# Shaping a minibinder against XisI

The starting design is a helical minibinder of 89 residues, modelled with two helices and nearby loops resting against XisI, a protein from Cyanobacteriota. Every structure here is computed, so read each effect on binding as a prediction rather than a measurement.

Target sequence: MDTRLRYQEIIKTILREHANFRNTIPDGYQSQILFDDERGGYLVLDIGWNENKYLHATPIHINLIGDKIWIQYDDTEEGVATDLLAAGVPKEDIVLGFRHPQVRQYTEFGTGLSGKDEGIVAESAVVRSA

Starting design: SNIKQFTEKEMERNLMEAFDMYSQEKGEPFAPEDVLREKAQKIVESAKKDPEFKEALHEFGNKLLKLIMKDNDKEKFLKEYDEFMKLAN

Predicted complex (target, then binder):
Amino acid sequence: MDTRLRYQEIIKTILREHANFRNTIPDGYQSQILFDDERGGYLVLDIGWNENKYLHATPIHINLIGDKIWIQYDDTEEGVATDLLAAGVPKEDIVLGFRHPQVRQYTEFGTGLSGKDEGIVAESAVVRSA
Amino acid sequence: SNIKQFTEKEMERNLMEAFDMYSQEKGEPFAPEDVLREKAQKIVESAKKDPEFKEALHEFGNKLLKLIMKDNDKEKFLKEYDEFMKLAN
């Protein structure tokens, strides 16, 4: 019934599985999930030390904006879009946010332009100065 | 093993996607849509006359479907694009 609630649960399930898998890697890093249902923000965050190398990175960043799932960053092997498709999310509801809008118009994924541009990406681009 | 076979319109769209993706990865201005479409149409017409090239075009399209989904595939995309475009020229 409520698409947003359904997508939130799908996103959380996928990101928990990624964080759990990443935490099995014996590399000194810890993967954390950070979920904000009110703002539609969902992250996996890697933090830690491997010998002399410090890591602070966000391998997966998803925003849920309206009924669209925006993949803002994705450094996974198979791509988080693959996981969303397997969970039954239609391609038109998935937006590759890290791709330029020109590129998106030719993909099978959503463009992010149909009706709503309340996305964090769009507002961030407007307010950011030098 | 199993690769998707594309229609001519799908091949055209795949090529236009690849051209814009190439511009994005190079940081170069995007070409006008009608220029991209004409270039894609010429490649598709060439593929109709050459079964080996047609198969290469299908294979490139299948690779492209996977390459657009991740933010860290720039080098792999550029390699696959360059290899395909050698066949197209």

Binder helix 1 lies along target Val103 and Tyr106. Helix 3 and the following loop reach target Phe109 and the stretch from Tyr73 to Ala81. Target Arg99 is held by both helices, through a salt bridge from the first and hydrogen bonds to the backbone of the third.

## Around target Arg99 and the binder loops

The first candidate combines E25D in helix 1 with L67V in helix 3, and predicted binding is reduced. Binder Glu25 originally forms the salt bridge to target Arg99, which also bonds to the backbone of binder Leu67. The shorter aspartate may not reach, but the candidate has no reliable pose to confirm this.

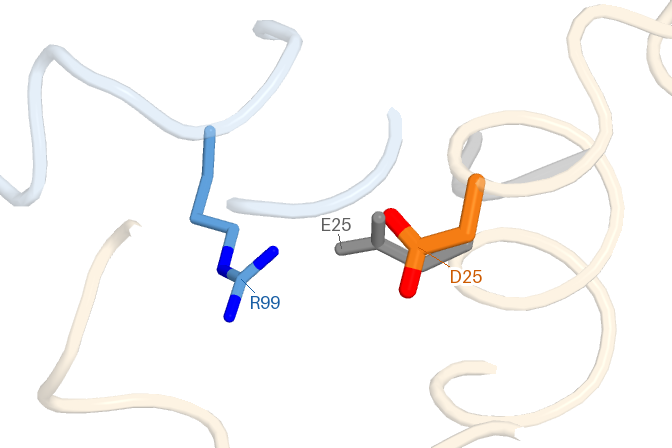
E25D beside target Arg99, with the old side chain gray, the new one orange and the target blue. These views use one predicted model apiece and draw its polar contacts as dashes; a bond that most other predictions lack is treated as absent in the text.

The loop substitutions F30E and N72L score below the starting design. Binder Phe30 rests against target His100 and Gln102, while binder Asn72 hydrogen-bonds to target Asp75. The new contacts are uncertain, and losing either the aromatic ring or the polar amide could be responsible.

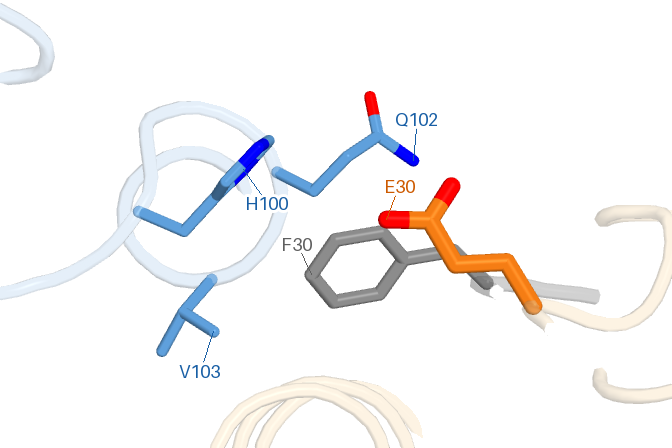
F30E laid onto the earlier pose, near target His100, Gln102 and Val103.

Pairing Q24G in helix 1 with I68V in helix 3 gives a predicted loss. Binder Gln24 hydrogen-bonds to the backbone of target Phe98 and His100, and binder Ile68 touches target Thr107. No dependable pose emerges, but glycine cannot supply those side-chain bonds and tends to destabilize helices.

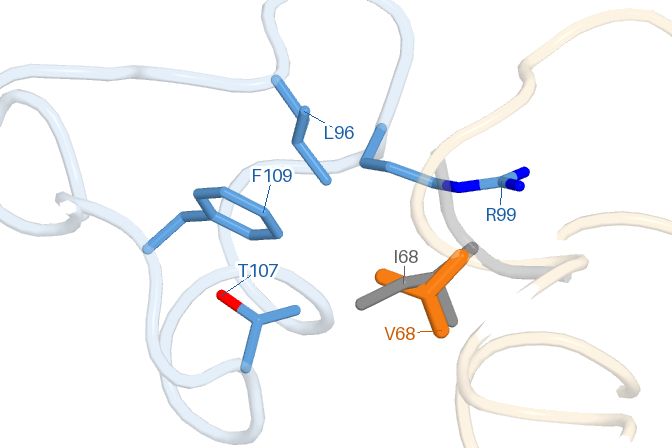
I68V among target Leu96, Arg99, Thr107 and Phe109.

At the same positions, Q24R with I68Q is predicted to be deleterious. Arginine replaces the backbone-bonding amide with a longer, charged group, and glutamine puts a polar group where isoleucine meets target Thr107. The placement is unresolved, and this pair alone cannot separate the two effects.

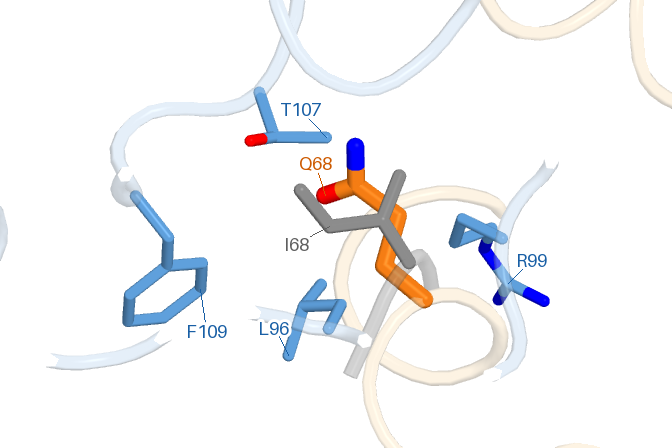
I68Q near target Leu96, Arg99, Thr107 and Phe109.

A candidate carrying M21D and D71I is predicted to bind more weakly. In helix 1, binder Met21 covers target Arg99 and Val103. Binder loop residue Asp71 meets target Tyr73 and Phe98 and pairs its backbone with target Asp74. Either change in polarity could disturb the fit, though the new geometry is unclear.

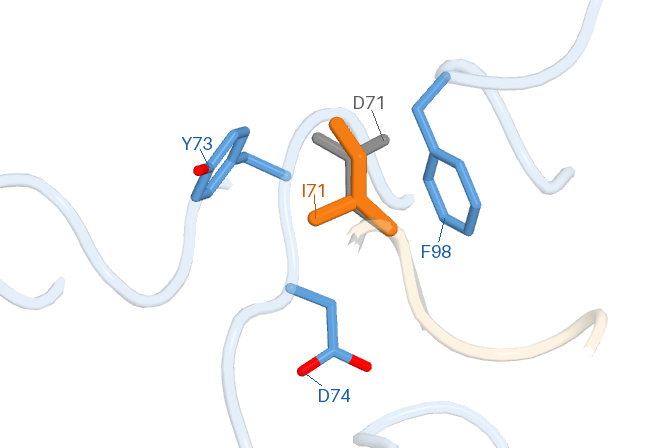
D71I beside target Tyr73, Asp74 and Phe98.

## Along target Val103 to Phe109

D20W leaves predicted binding essentially unchanged, so the start remains the best design so far. Binder Asp20, in helix 1, lies against target Val103 and Tyr106. Tryptophan might suit these hydrophobic neighbours while being awkwardly large, but it cannot be placed with confidence.

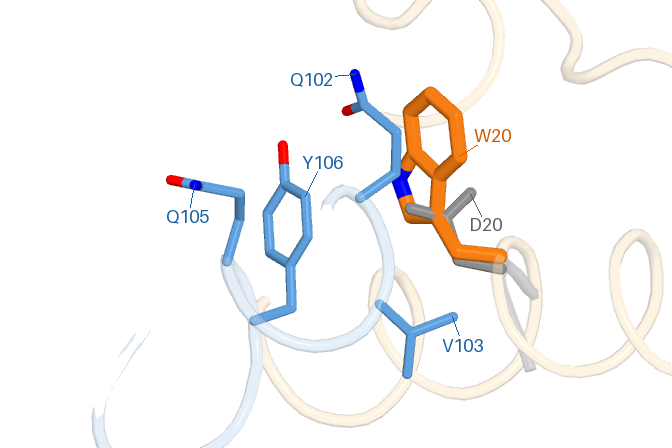
D20W near target Gln102, Val103, Gln105 and Tyr106.

With I68Q alone, predicted binding is improved, and the substitution is carried forward. Binder Gln68 keeps the backbone bond to target Arg99 but gives up contact with Thr107. Elsewhere some packing is lost, while binder Asp20 and Glu33 gain hydrogen bonds to target Gln102 and Tyr106, respectively, so the benefit may be indirect. This result also points to Q24R as the liability in the earlier pair.

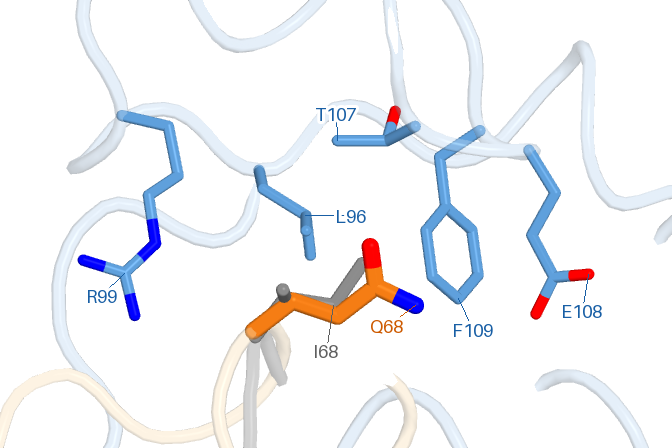
I68Q with target Arg99, Thr107, Glu108 and Phe109.

Adding M69Q in helix 3 produces a predicted loss against the new best design so far. Like methionine, glutamine touches target Ala81 and Phe109, and it adds a hydrogen bond to target Thr82. The contacts alone do not explain the loss. Perhaps taking an amide out of water costs more than that bond repays.

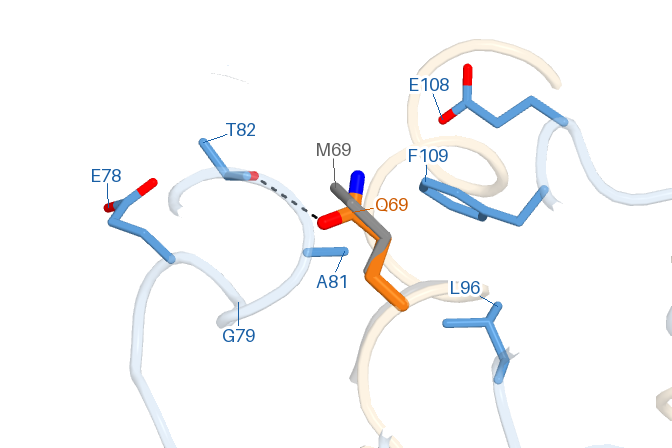
M69Q among target Ala81, Thr82 and Phe109.

Together, Q24V and M69K score far below the best design so far. Valine cannot reproduce the bonds from binder Gln24 to the target backbone, and lysine brings charge to a position facing target Ala81 and Phe109. Both are plausible costs, although the model settles on no trustworthy arrangement.

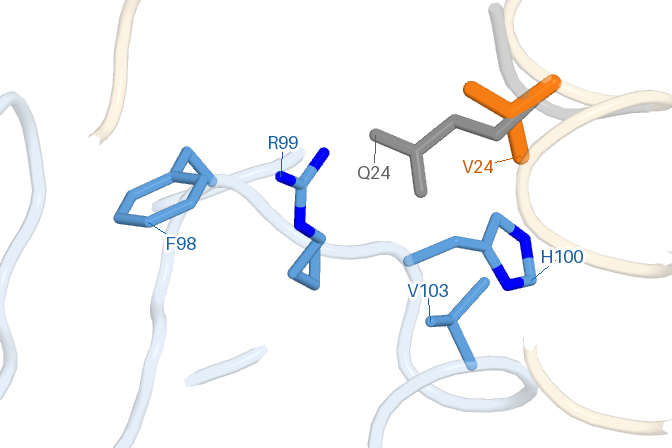
Q24V overlaid on the earlier pose, with target Phe98, Arg99, His100 and Val103.

L65H is predicted to be strongly deleterious. Binder Leu65, in helix 3, has no consistent target contact and the candidate's pose is uncertain, so the interface offers no explanation. Leucine may instead support the binder's own fold in a way the more polar histidine cannot.

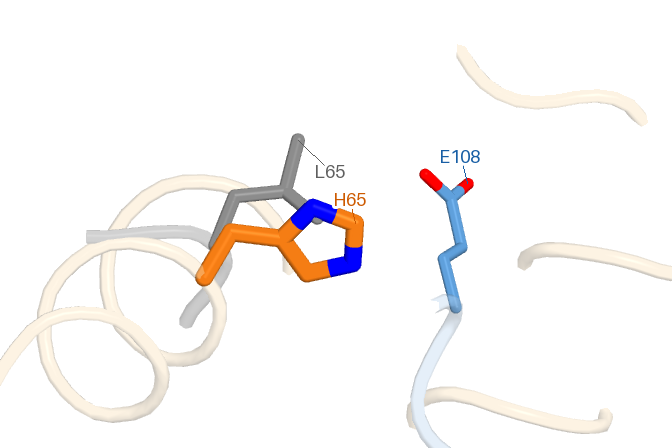
L65H shown with target Glu108.

On its own, M69K reduces predicted binding. Lysine still touches target Phe109 but loses Ala81. Taken with M69Q, this suggests that the patch prefers a nonpolar side chain. The loss is smaller than with Q24V included, implying that replacing binder Gln24 carries its own cost.

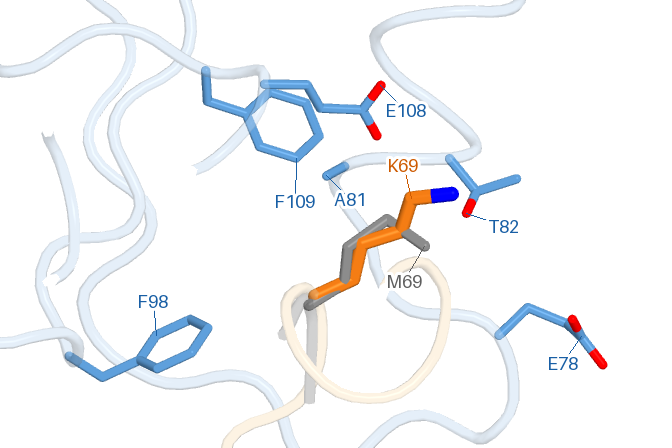
M69K near target Ala81, Thr82 and Phe109.

## Binder helix 1 and the target strand at Asp74

E17L with D71S brings a large predicted gain, and both substitutions are kept. In helix 1, binder Glu17 touches target Tyr106 and Thr107, whereas leucine meets only the tyrosine, offering its ring a nonpolar partner.

Binder Ser71 retains the packing against target Tyr73 and Phe98 and bonds to the backbone of target Asp74 through both its own backbone and its hydroxyl. Removing a negative charge near target Asp74 and Asp75 may also help. Neither substitution is tested alone, so the gain belongs to the pair.

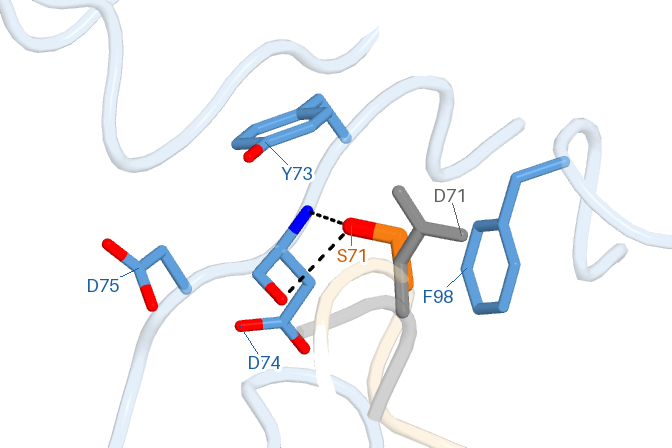
D71S beside target Tyr73, Asp74, Asp75 and Phe98.

On this background, M21D is predicted to bind far more weakly. Binder Met21 now only grazes target Arg99 and Val103, so lost contacts hardly account for the size of the effect. No convincing pose is found. Aspartate may weaken helix 1 or put charge in a sheltered spot, which would also fit its earlier result with D71I.

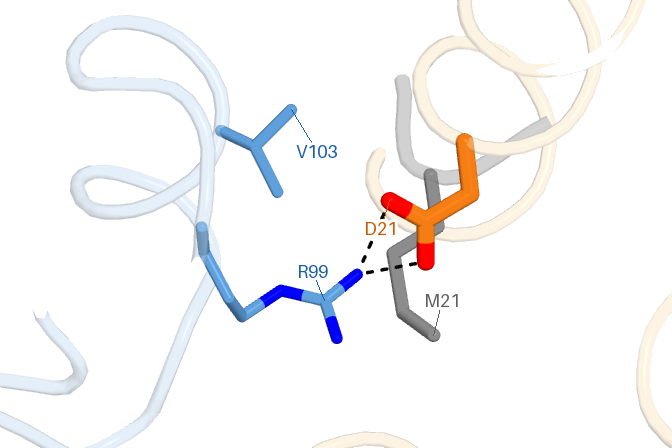
M21D next to target Arg99 and Val103.

Combining F30N and S71K causes a large predicted loss. Binder Asn30 hydrogen-bonds to target Gln102 but gives up phenylalanine's packing across target His100, Gln102 and Val103. Binder Lys71 keeps the aromatic neighbours and backbone pairing, yet lacks serine's hydroxyl bond to target Asp74. Either loss could matter, and new hydrogen bonds to target Tyr106 do not appear to compensate.

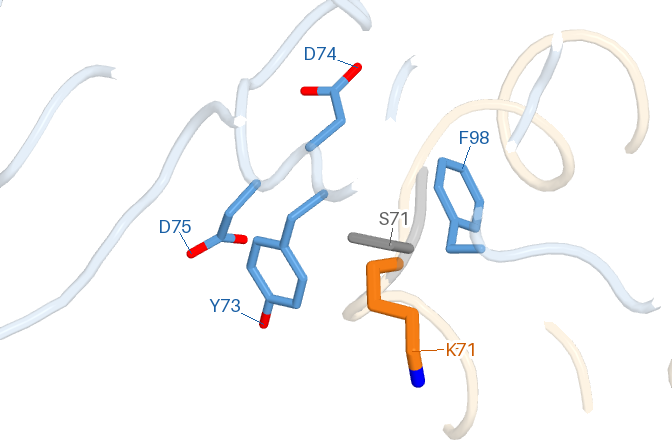
S71K with target Tyr73, Asp74, Asp75 and Phe98.

## Target Phe109 and Tyr106

Q68E with E83K is predicted to be roughly neutral and is not carried forward. Binder Glu68 preserves glutamine's backbone bond to target Arg99 and its current contact with Phe109, while adding contact with Thr107. Binder position 83, in helix 4, makes no lasting target contact either way. A bond made by the backbone may leave some freedom in the choice of side chain.

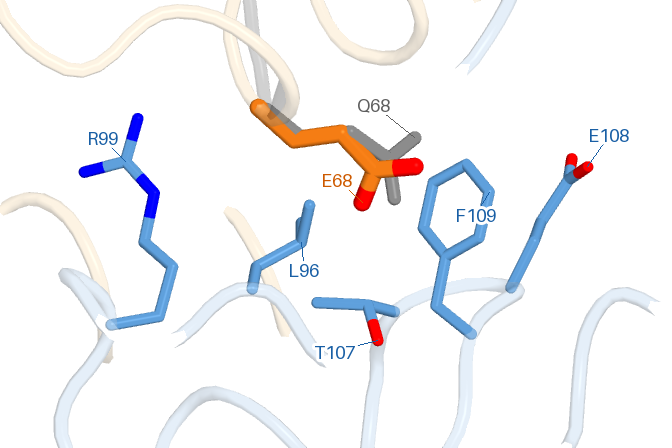
Q68E among target Arg99, Thr107, Glu108 and Phe109.

The candidate with D20A and S46R is predicted to bind more tightly, and both are retained. Binder Ala20 loses aspartate's hydrogen bond to target Gln102 but stays against Val103 and Tyr106. Binder Glu33 and Leu36 now also meet that tyrosine, although binder Glu10 approaches the like-charged target Glu108.

Alanine favors helices and is nonpolar without tryptophan's bulk, which may suit this spot. Binder position 46, in helix 2, has no persistent target contact before or after, but an indirect contribution cannot be excluded.

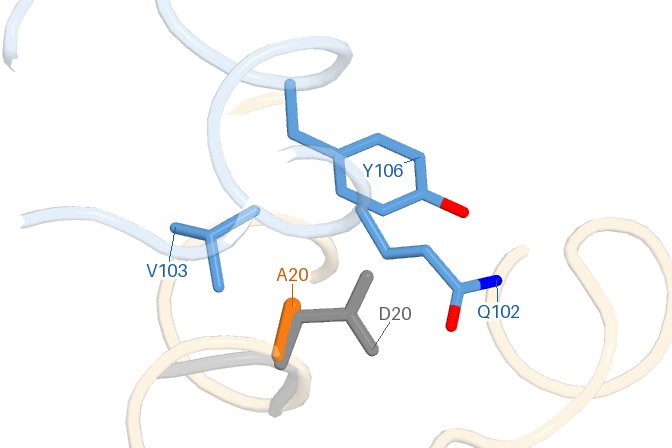
D20A beside target Gln102, Val103 and Tyr106.

## The whole interface

The best design overall carries E17L, D20A, S46R, I68Q and D71S. Its interface is confidently modelled, and its predicted binding is far above that of the start.

Final design: SNIKQFTEKEMERNLMLAFAMYSQEKGEPFAPEDVLREKAQKIVERAKKDPEFKEALHEFGNKLLKLQMKSNDKEKFLKEYDEFMKLAN

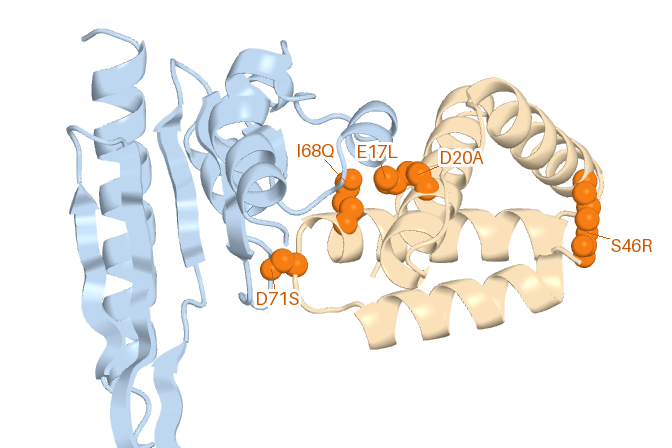
The final complex, with the target pale blue, the binder pale orange and side chains that differ from the start as orange spheres.

The predictions favor a binder that covers target Val103 and Tyr106 with nonpolar side chains, here Met16, Leu17, a small Ala20 and an aromatic Phe30. They also favor binder Met69 against target Ala81 and Phe109. The polar anchors are binder Gln24 and Ser71, which bond to the target backbone, and binder Glu25, which pairs with target Arg99. At binder position 68, glutamine scores above isoleucine, and glutamate appears tolerated.

The clearest things to avoid are aspartate at binder position 21, histidine at 65, and polar or charged replacements at 69. The predictions also discourage removing the amide at 24 or the ring at 30, shortening Glu25, and placing a large side chain at 71. Those cautions, like the preferences for Leu17, Ala20 and Ser71, rest on paired substitutions and are less certain.